The starting design is an antibody Fv that sits across helices and a loop of a winged helix-turn-helix domain-containing protein from Deinococcus.

Target sequence, possibly a single domain: MSLPGGFTLQFLRREVTDPAGAALPLTPREFGLLEGFALQPERASSREELISRIWAGQPEVDSRVVDVYVGNLRRKLGEGVIVTVRGYGYRLGERGA

Starting design: VH: EVQLVESGGGLVQPGGSLRLSCAASGFTLSNAWMHWVRQSPGKGLEWVARINPSDGDTRYADSVKGRFTISADTSKNTAYLQMNSLRAEDTAIYYCSREDDDSILAFAYWGQGTLVTVSS VL: DIQMTQSPILLSASVGDRVTITCRASQDVLPFVAWYQQRTNGSPRLLIYSGDELHSGVPSRFSGSRSGTDFTLTISSLQPEDIADYYCQQGFFAKTTFGAGTKVEIK

Backbone model:
Amino acid sequence: MSLPGGFTLQFLRREVTDPAGAALPLTPREFGLLEGFALQPERASSREELISRIWAGQPEVDSRVVDVYVGNLRRKLGEGVIVTVRGYGYRLGERGA
Amino acid sequence: EVQLVESGGGLVQPGGSLRLSCAASGFTLSNAWMHWVRQSPGKGLEWVARINPSDGDTRYADSVKGRFTISADTSKNTAYLQMNSLRAEDTAIYYCSREDDDSILAFAYWGQGTLVTVSS
Amino acid sequence: DIQMTQSPILLSASVGDRVTITCRASQDVLPFVAWYQQRTNGSPRLLIYSGDELHSGVPSRFSGSRSGTDFTLTISSLQPEDIADYYCQQGFFAKTTFGAGTKVEIK
Repeated sequence: MSLPGGFTLQFLRREVTDPAGAALPLTPREFGLLEGFALQPERASSREELISRIWAGQPEVDSRVVDVYVGNLRRKLGEGVIVTVRGYGYRLGERGA
Repeated sequence: EVQLVESGGGLVQPGGSLRLSCAASGFTLSNAWMHWVRQSPGKGLEWVARINPSDGDTRYADSVKGRFTISADTSKNTAYLQMNSLRAEDTAIYYCSREDDDSILAFAYWGQGTLVTVSS
Repeated sequence: DIQMTQSPILLSASVGDRVTITCRASQDVLPFVAWYQQRTNGSPRLLIYSGDELHSGVPSRFSGSRSGTDFTLTISSLQPEDIADYYCQQGFFAKTTFGAGTKVEIK
């Protein structure tokens, strides 16, 4: 699946490759967050929904932990990879951003 | 420069009420996550409550839930802690605090604190 | 609730000494631990966040490290102005919690 900035998400290999085809190291939770967005690319998700998806069984985890992981993805994949939906949460960025 | 100034502390009897204020300057309150943290000799530092003034999201420690209410008035750049049904164990110095955008989940800015004493 | 077990409770050291304070989380809190300094009659001051990130304006003699659920604050060369109480704090869970504190004094 193509991502903003020329990156490619490889669902079956569970990796992301940069525009040159080299593997980009993501932690399991960073990959899981990105995968969740990519499976529903037009869906905006709240922080609480993302916590429930990624930290199932730990509902007391601070929902703002998501903001840290979104920041990690933006540093690794570029600012356009995840879009902030103000007052709600996040969604996947548009390809070509 | 970021500054936080607490006020409204004082002596109150058990079962009484107080409202604490946190006057903010050097930033717009609606852009920040605001907290109350208290400190007592018996319990040390204890987080009390938080608010995101932009959407009104709030959370409370179990020890104060149902008795305390955090709020914000963005037109006055001020956060509040309404404390009802006060108990002796609520005696503490109450700080307001702000997270920084770069140090998320940590308390980067603190006021000087205001003393609340709950005693007969 | 997550317990943050801080040790030692009291630390006496000489100027120039390397000082370490340890904080153990009762559950995995990932790197989301912060360290604070509080001088007598002062408010807490953020030193370290996210386990090892130095907060702006904090002297470089302060550093943080993590090994699993064990977090360490190090002062590489203790200065007289470092006499204070030190606290750890976890921010991974929404009900954030603090350690009981460590008093650092000059012997």

All structures and outcomes here are predictions from a structural model, plausible but untested by experiment. H: and L: mark the binder's heavy and light chains, target residues have no prefix, and numbering is sequential along each chain.

H:Arg50 forms a salt bridge with Asp62, and H:Glu99 with Arg64. H:Trp33 and H:Leu105 also lie against Arg64, while H:Ile104 meets Val68. L:Phe32 covers Val65, Val68 and Tyr69, and CDR-L3 hydrogen-bonds to the target loop, backbone to backbone, at Glu60 and Asp62. This design is the first reference, meaning the best so far.

## Step 1: H:W33F and L:F92R

H:Trp33 rests on Arg64, while L:Phe92 touches Trp55, Val61 and Val65 and bonds to the Asp62 backbone. Replacing both is predicted to impair binding. The model cannot place the binder reliably, so new contacts are unknown. A charge may suit that nonpolar patch poorly, but the edits cannot be judged separately.

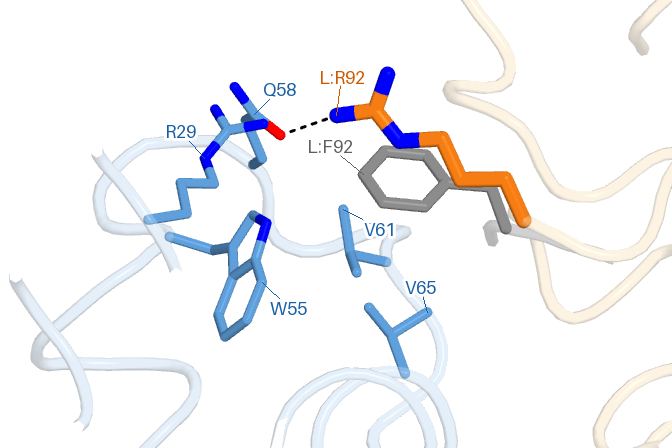
L:F92R near Trp55, Val61 and Val65, with the old side chain gray, the new one orange and target residues blue. Each close-up shows one of several predicted models, with close polar atoms joined by dashes; the discussion ignores those that don't recur across predictions.

## Step 2: L:A94V

L:Ala94 touches Asp62 and bonds to the Glu60 backbone. With valine, the modelled interface improves, and this becomes the reference. Valine keeps both interactions and also packs against Glu60, probably filling spare room. Elsewhere, L:Phe93 reaches Pro59 and H:Leu105 leaves Val65.

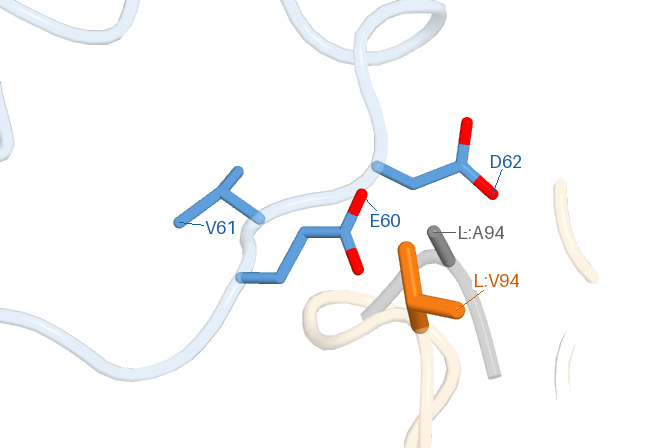
L:A94V beside Glu60, Val61 and Asp62.

## Step 3: H:W33Y and H:T58I

H:Trp33 lies against Arg64, whereas H:Thr58 has no lasting target contact. The pair is level with the reference by the score and is not kept. Tyrosine still meets Arg64, suggesting that a smaller aromatic ring can serve, and isoleucine finds no steady partner.

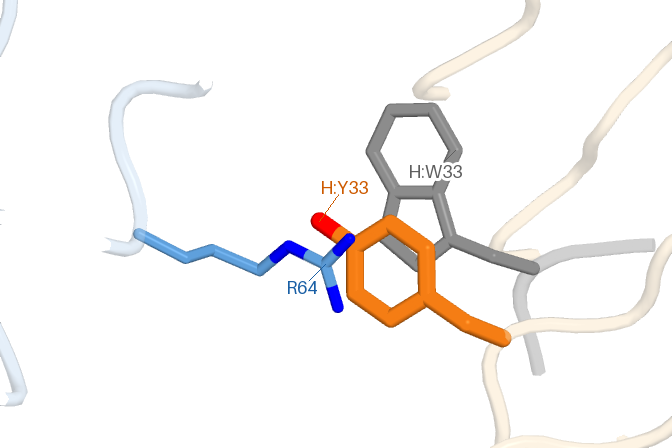
H:W33Y next to Arg64.

## Step 4: H:R59G

H:Arg59 packs against Glu60 and forms a salt bridge with it. The glycine variant is less likely to bind, by the model, so arginine stays. Both interactions disappear with the side chain. Their loss may explain the result, though glycine could also loosen CDR-H2.

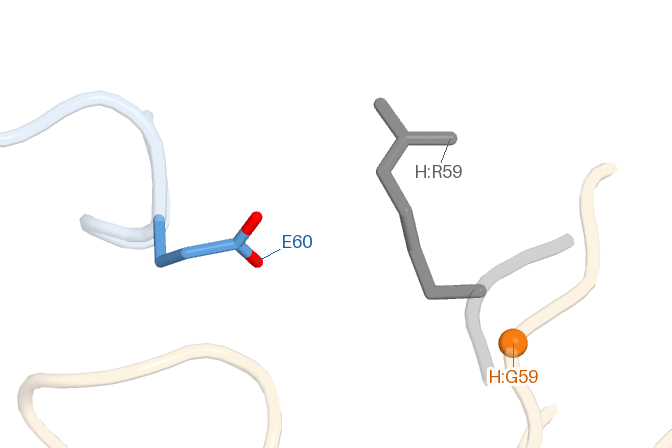
H:R59G with Glu60.

## Step 5: L:L30E

L:Leu30, in CDR-L1, leans on Tyr69. Glutamate here is predicted to improve binding greatly, giving a new reference. It forms a salt bridge with Arg29, hydrogen-bonds to Trp55 and Tyr69, and packs against Arg29 and Trp55. H:Ile104 also gains contact with Arg64. The likely reason is that both aromatic target residues carry hydrogen-bond donors near a positive charge, an arrangement that a carboxylate can use and leucine cannot.

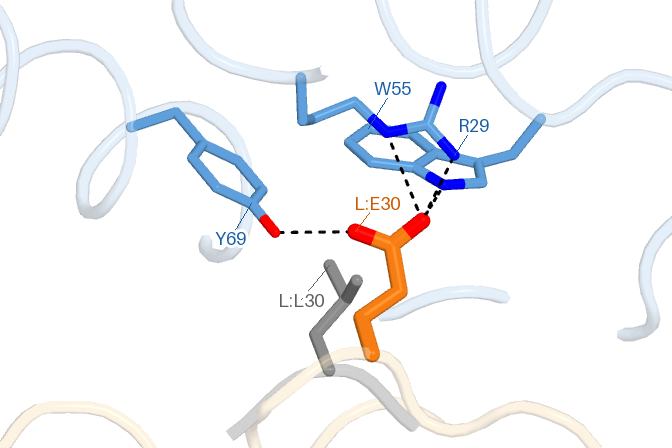
L:L30E among Arg29, Trp55 and Tyr69.

## Step 6: L:F93V

L:Phe93, in CDR-L3, touches Val61. Valine leaves predicted binding about the same, and the reference stands. The smaller side chain contacts Glu60 instead, so the ring seems dispensable.

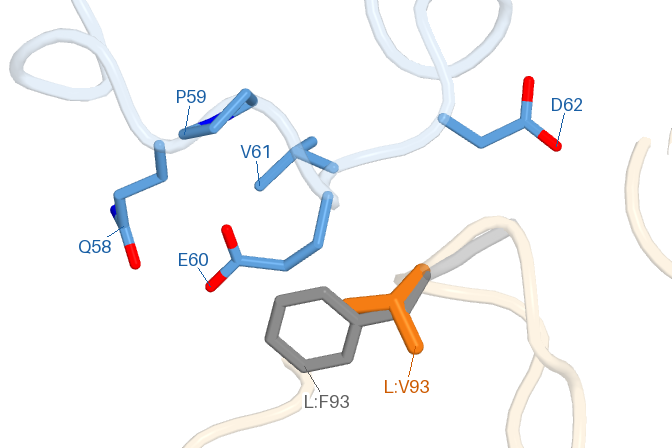
L:F93V along the target loop from Gln58 to Asp62.

## Step 7: H:R50K

H:Arg50 pairs with Asp62 but also sits near the positive Arg64. By the model, the lysine variant is about as likely to bind, and arginine is retained. Lysine preserves both the salt bridge and the nearby like charge, which probably leaves the balance intact, although H:Ile104 slips off Arg64.

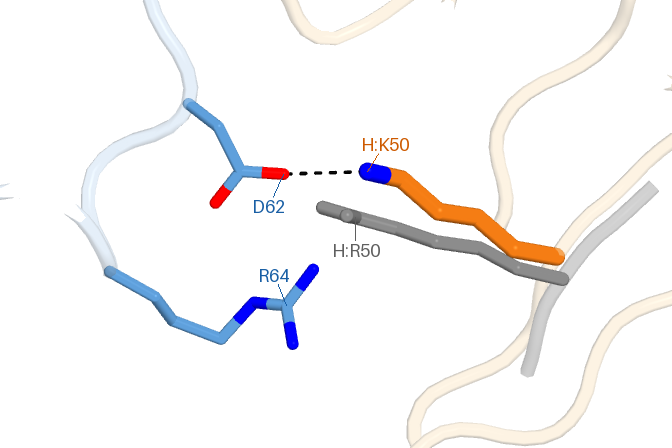
H:R50K near Asp62 and Arg64.

## Step 8: H:D55E and L:P31I

H:Asp55 has no stable target contact, and L:Pro31 only grazes Tyr69. The edited design is superior by the score, so both edits enter the reference. Isoleucine now packs against Tyr69, while H:Glu55 remains unengaged. Better nonpolar packing is a plausible cause, but neither edit is tested alone.

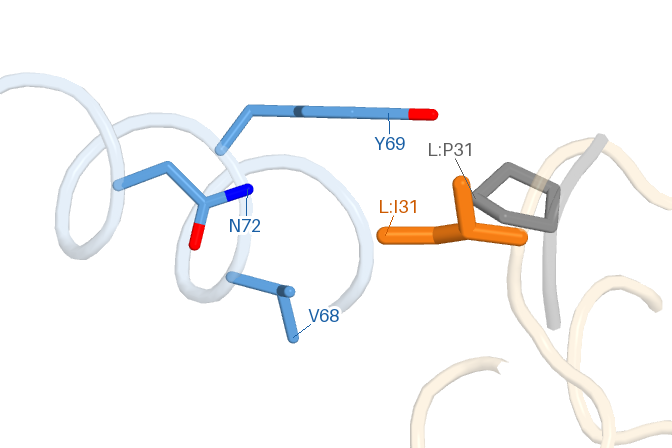
L:P31I beside Val68, Tyr69 and Asn72.

## Step 9: L:E30L and L:V94A

These edits restore two starting residues. L:Glu30 bonds with Arg29, Trp55 and Tyr69, and L:Val94 lies against Glu60 and Asp62. The modelled interface deteriorates sharply, and neither edit is kept.

Leucine touches Arg29 and Trp55 but cannot make the polar bonds. Alanine keeps its backbone bond to Glu60 without packing against it, and the H:Arg59 salt bridge is lost too. The result agrees with steps 2 and 5, which suggest that losing the glutamate costs more.

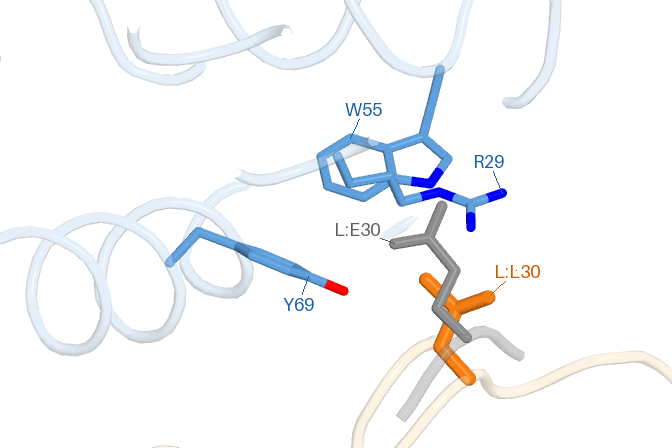
L:E30L with Arg29, Trp55 and Tyr69.

## Step 10: H:D102E and L:E53Q

H:Asp102 has no regular partner on the target, and L:Glu53 just brushes Arg75. Predicted binding hardly moves, leaving the reference in place. Neither new residue makes a steady contact, as might be expected of peripheral positions.

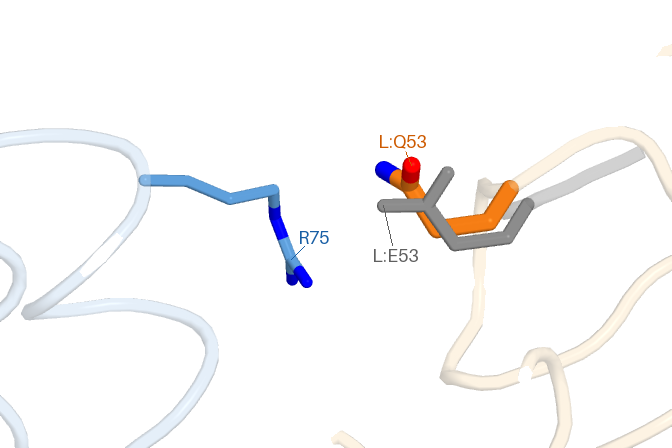
L:E53Q near Arg75.

## Step 11: L:F93V

This edit recurs in a reference where L:Phe93 touches both Pro59 and Val61. The score is again about even, and phenylalanine stays. Valine shifts to Glu60, while H:Arg59 loses its salt bridge, L:Phe92 leaves Val65, and L:Val94 stops packing against Glu60. Evidently these contacts can rearrange at little net cost, so the salt bridge alone may not explain step 4.

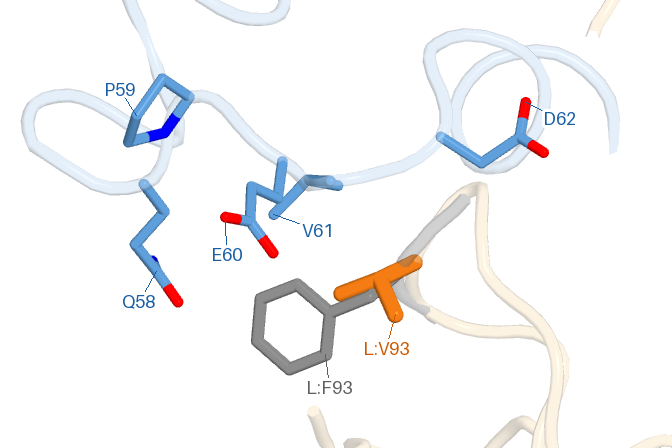
L:F93V beside Pro59, Glu60 and Val61.

## Step 12: L:Q27T

L:Gln27 makes glancing contact with Pro59. With threonine the modelled interface is essentially as good, and the edit is not carried forward. The contact fades, so it probably contributes little.

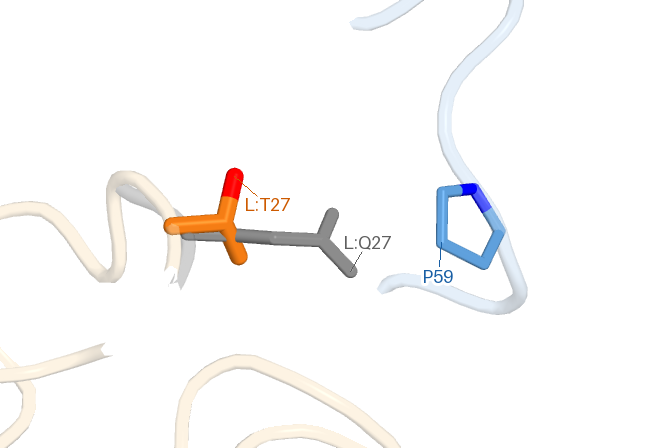
L:Q27T near Pro59.

## Step 13: L:F32M

L:Phe32 spans Val65, Val68 and Tyr69. Methionine is predicted to make little difference to binding, so the reference holds. It loses Tyr69 but still covers both valines, which may be the main job here. Elsewhere, H:Ile104 gains Asp67 and some contacts with Pro59 and Glu60 lapse.

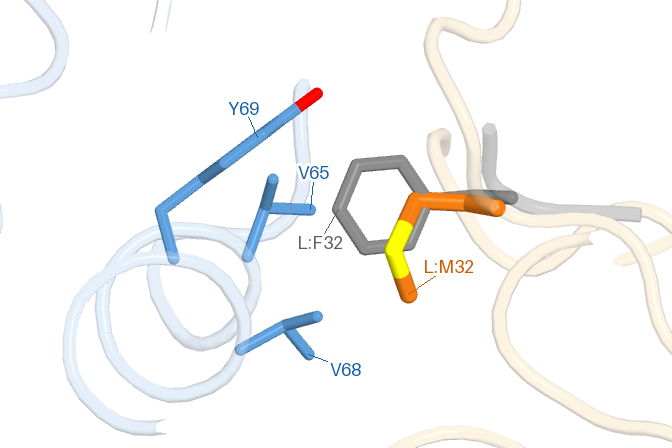
L:F32M with Val65, Val68 and Tyr69.

## Step 14: L:F32D

Aspartate now replaces the same ring over Val65, Val68 and Tyr69. This design is inferior by the score and is set aside. The short, charged side chain scarcely reaches the valines, and among other shifts H:Leu105 leaves Asp62. Since methionine is tolerated, the patch appears to need nonpolar bulk, aromatic or otherwise.

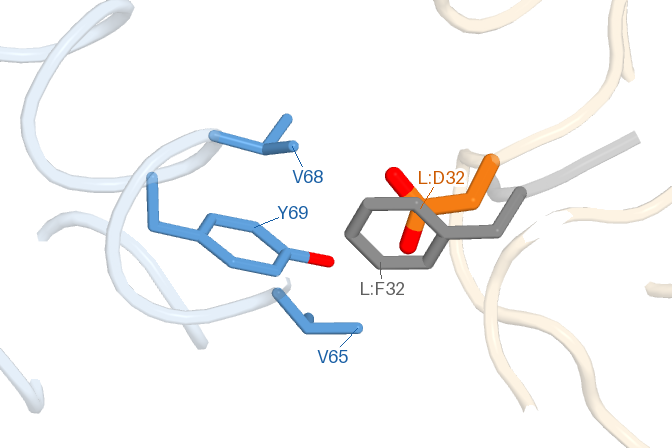
L:F32D with Val65, Val68 and Tyr69.

## Step 15: L:I31R and L:S50Y

L:Ile31 rests on Tyr69, and L:Ser50 lightly touches Val68. Together the edits leave the design about as likely to bind, by the model, and neither is adopted. Arginine gives up Tyr69 and only skims Asn72, while tyrosine packs against Val68. A loss and a gain may cancel, though the pair cannot establish that.

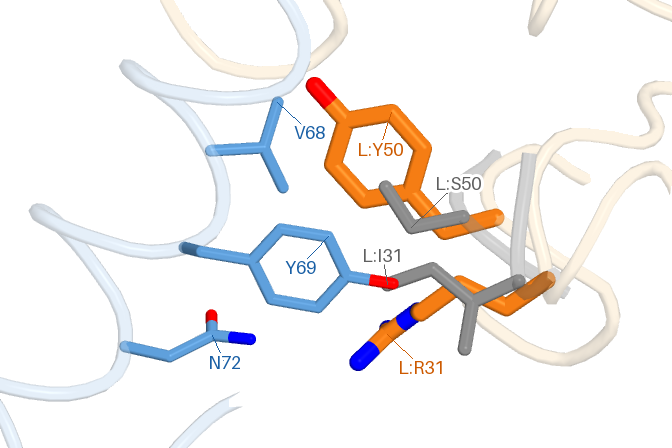
L:I31R and L:S50Y near Val68, Tyr69 and Asn72.

## What this target wants

The best design is the reference from step 8. It carries L:A94V, L:L30E, H:D55E and L:P31I, is far superior to the start by the score, and has a confidently modelled interface.

Final design: VH: EVQLVESGGGLVQPGGSLRLSCAASGFTLSNAWMHWVRQSPGKGLEWVARINPSEGDTRYADSVKGRFTISADTSKNTAYLQMNSLRAEDTAIYYCSREDDDSILAFAYWGQGTLVTVSS VL: DIQMTQSPILLSASVGDRVTITCRASQDVEIFVAWYQQRTNGSPRLLIYSGDELHSGVPSRFSGSRSGTDFTLTISSLQPEDIADYYCQQGFFVKTTFGAGTKVEIK

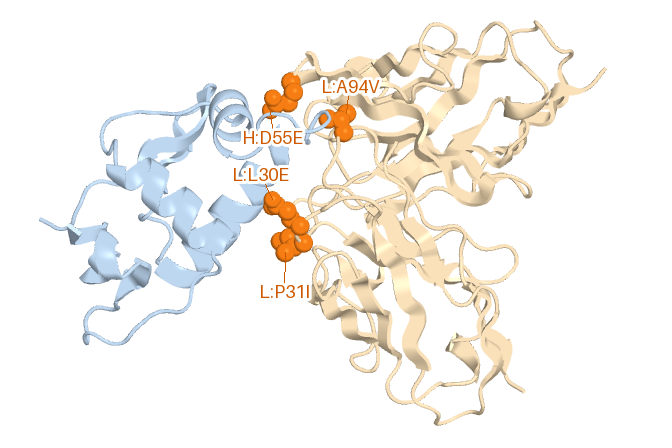
The whole final complex, with the target pale blue, the binder pale orange and side chains that differ from the start as orange spheres.

The predictions most strongly favor glutamate at L:30, facing Arg29, Trp55 and Tyr69. They also favor valine over alanine at L:94, where CDR-L3 bonds to the target loop's backbone, and a sizeable nonpolar side chain at L:32 over Val65 and Val68. Isoleucine at L:31 may add useful packing on Tyr69.

The rest of the modelled interface combines hydrophobic contacts from L:Phe92, H:Ile104 and H:Leu105, an aromatic ring at H:33, and matched charges: positive at H:50 for Asp62 and at H:59 for Glu60, negative at H:99 for Arg64. L:27, L:53 and L:93 tolerate the replacements tried.

The predictions argue against leucine at L:30, aspartate at L:32, glycine at H:59, and the combination of H:W33F with L:F92R.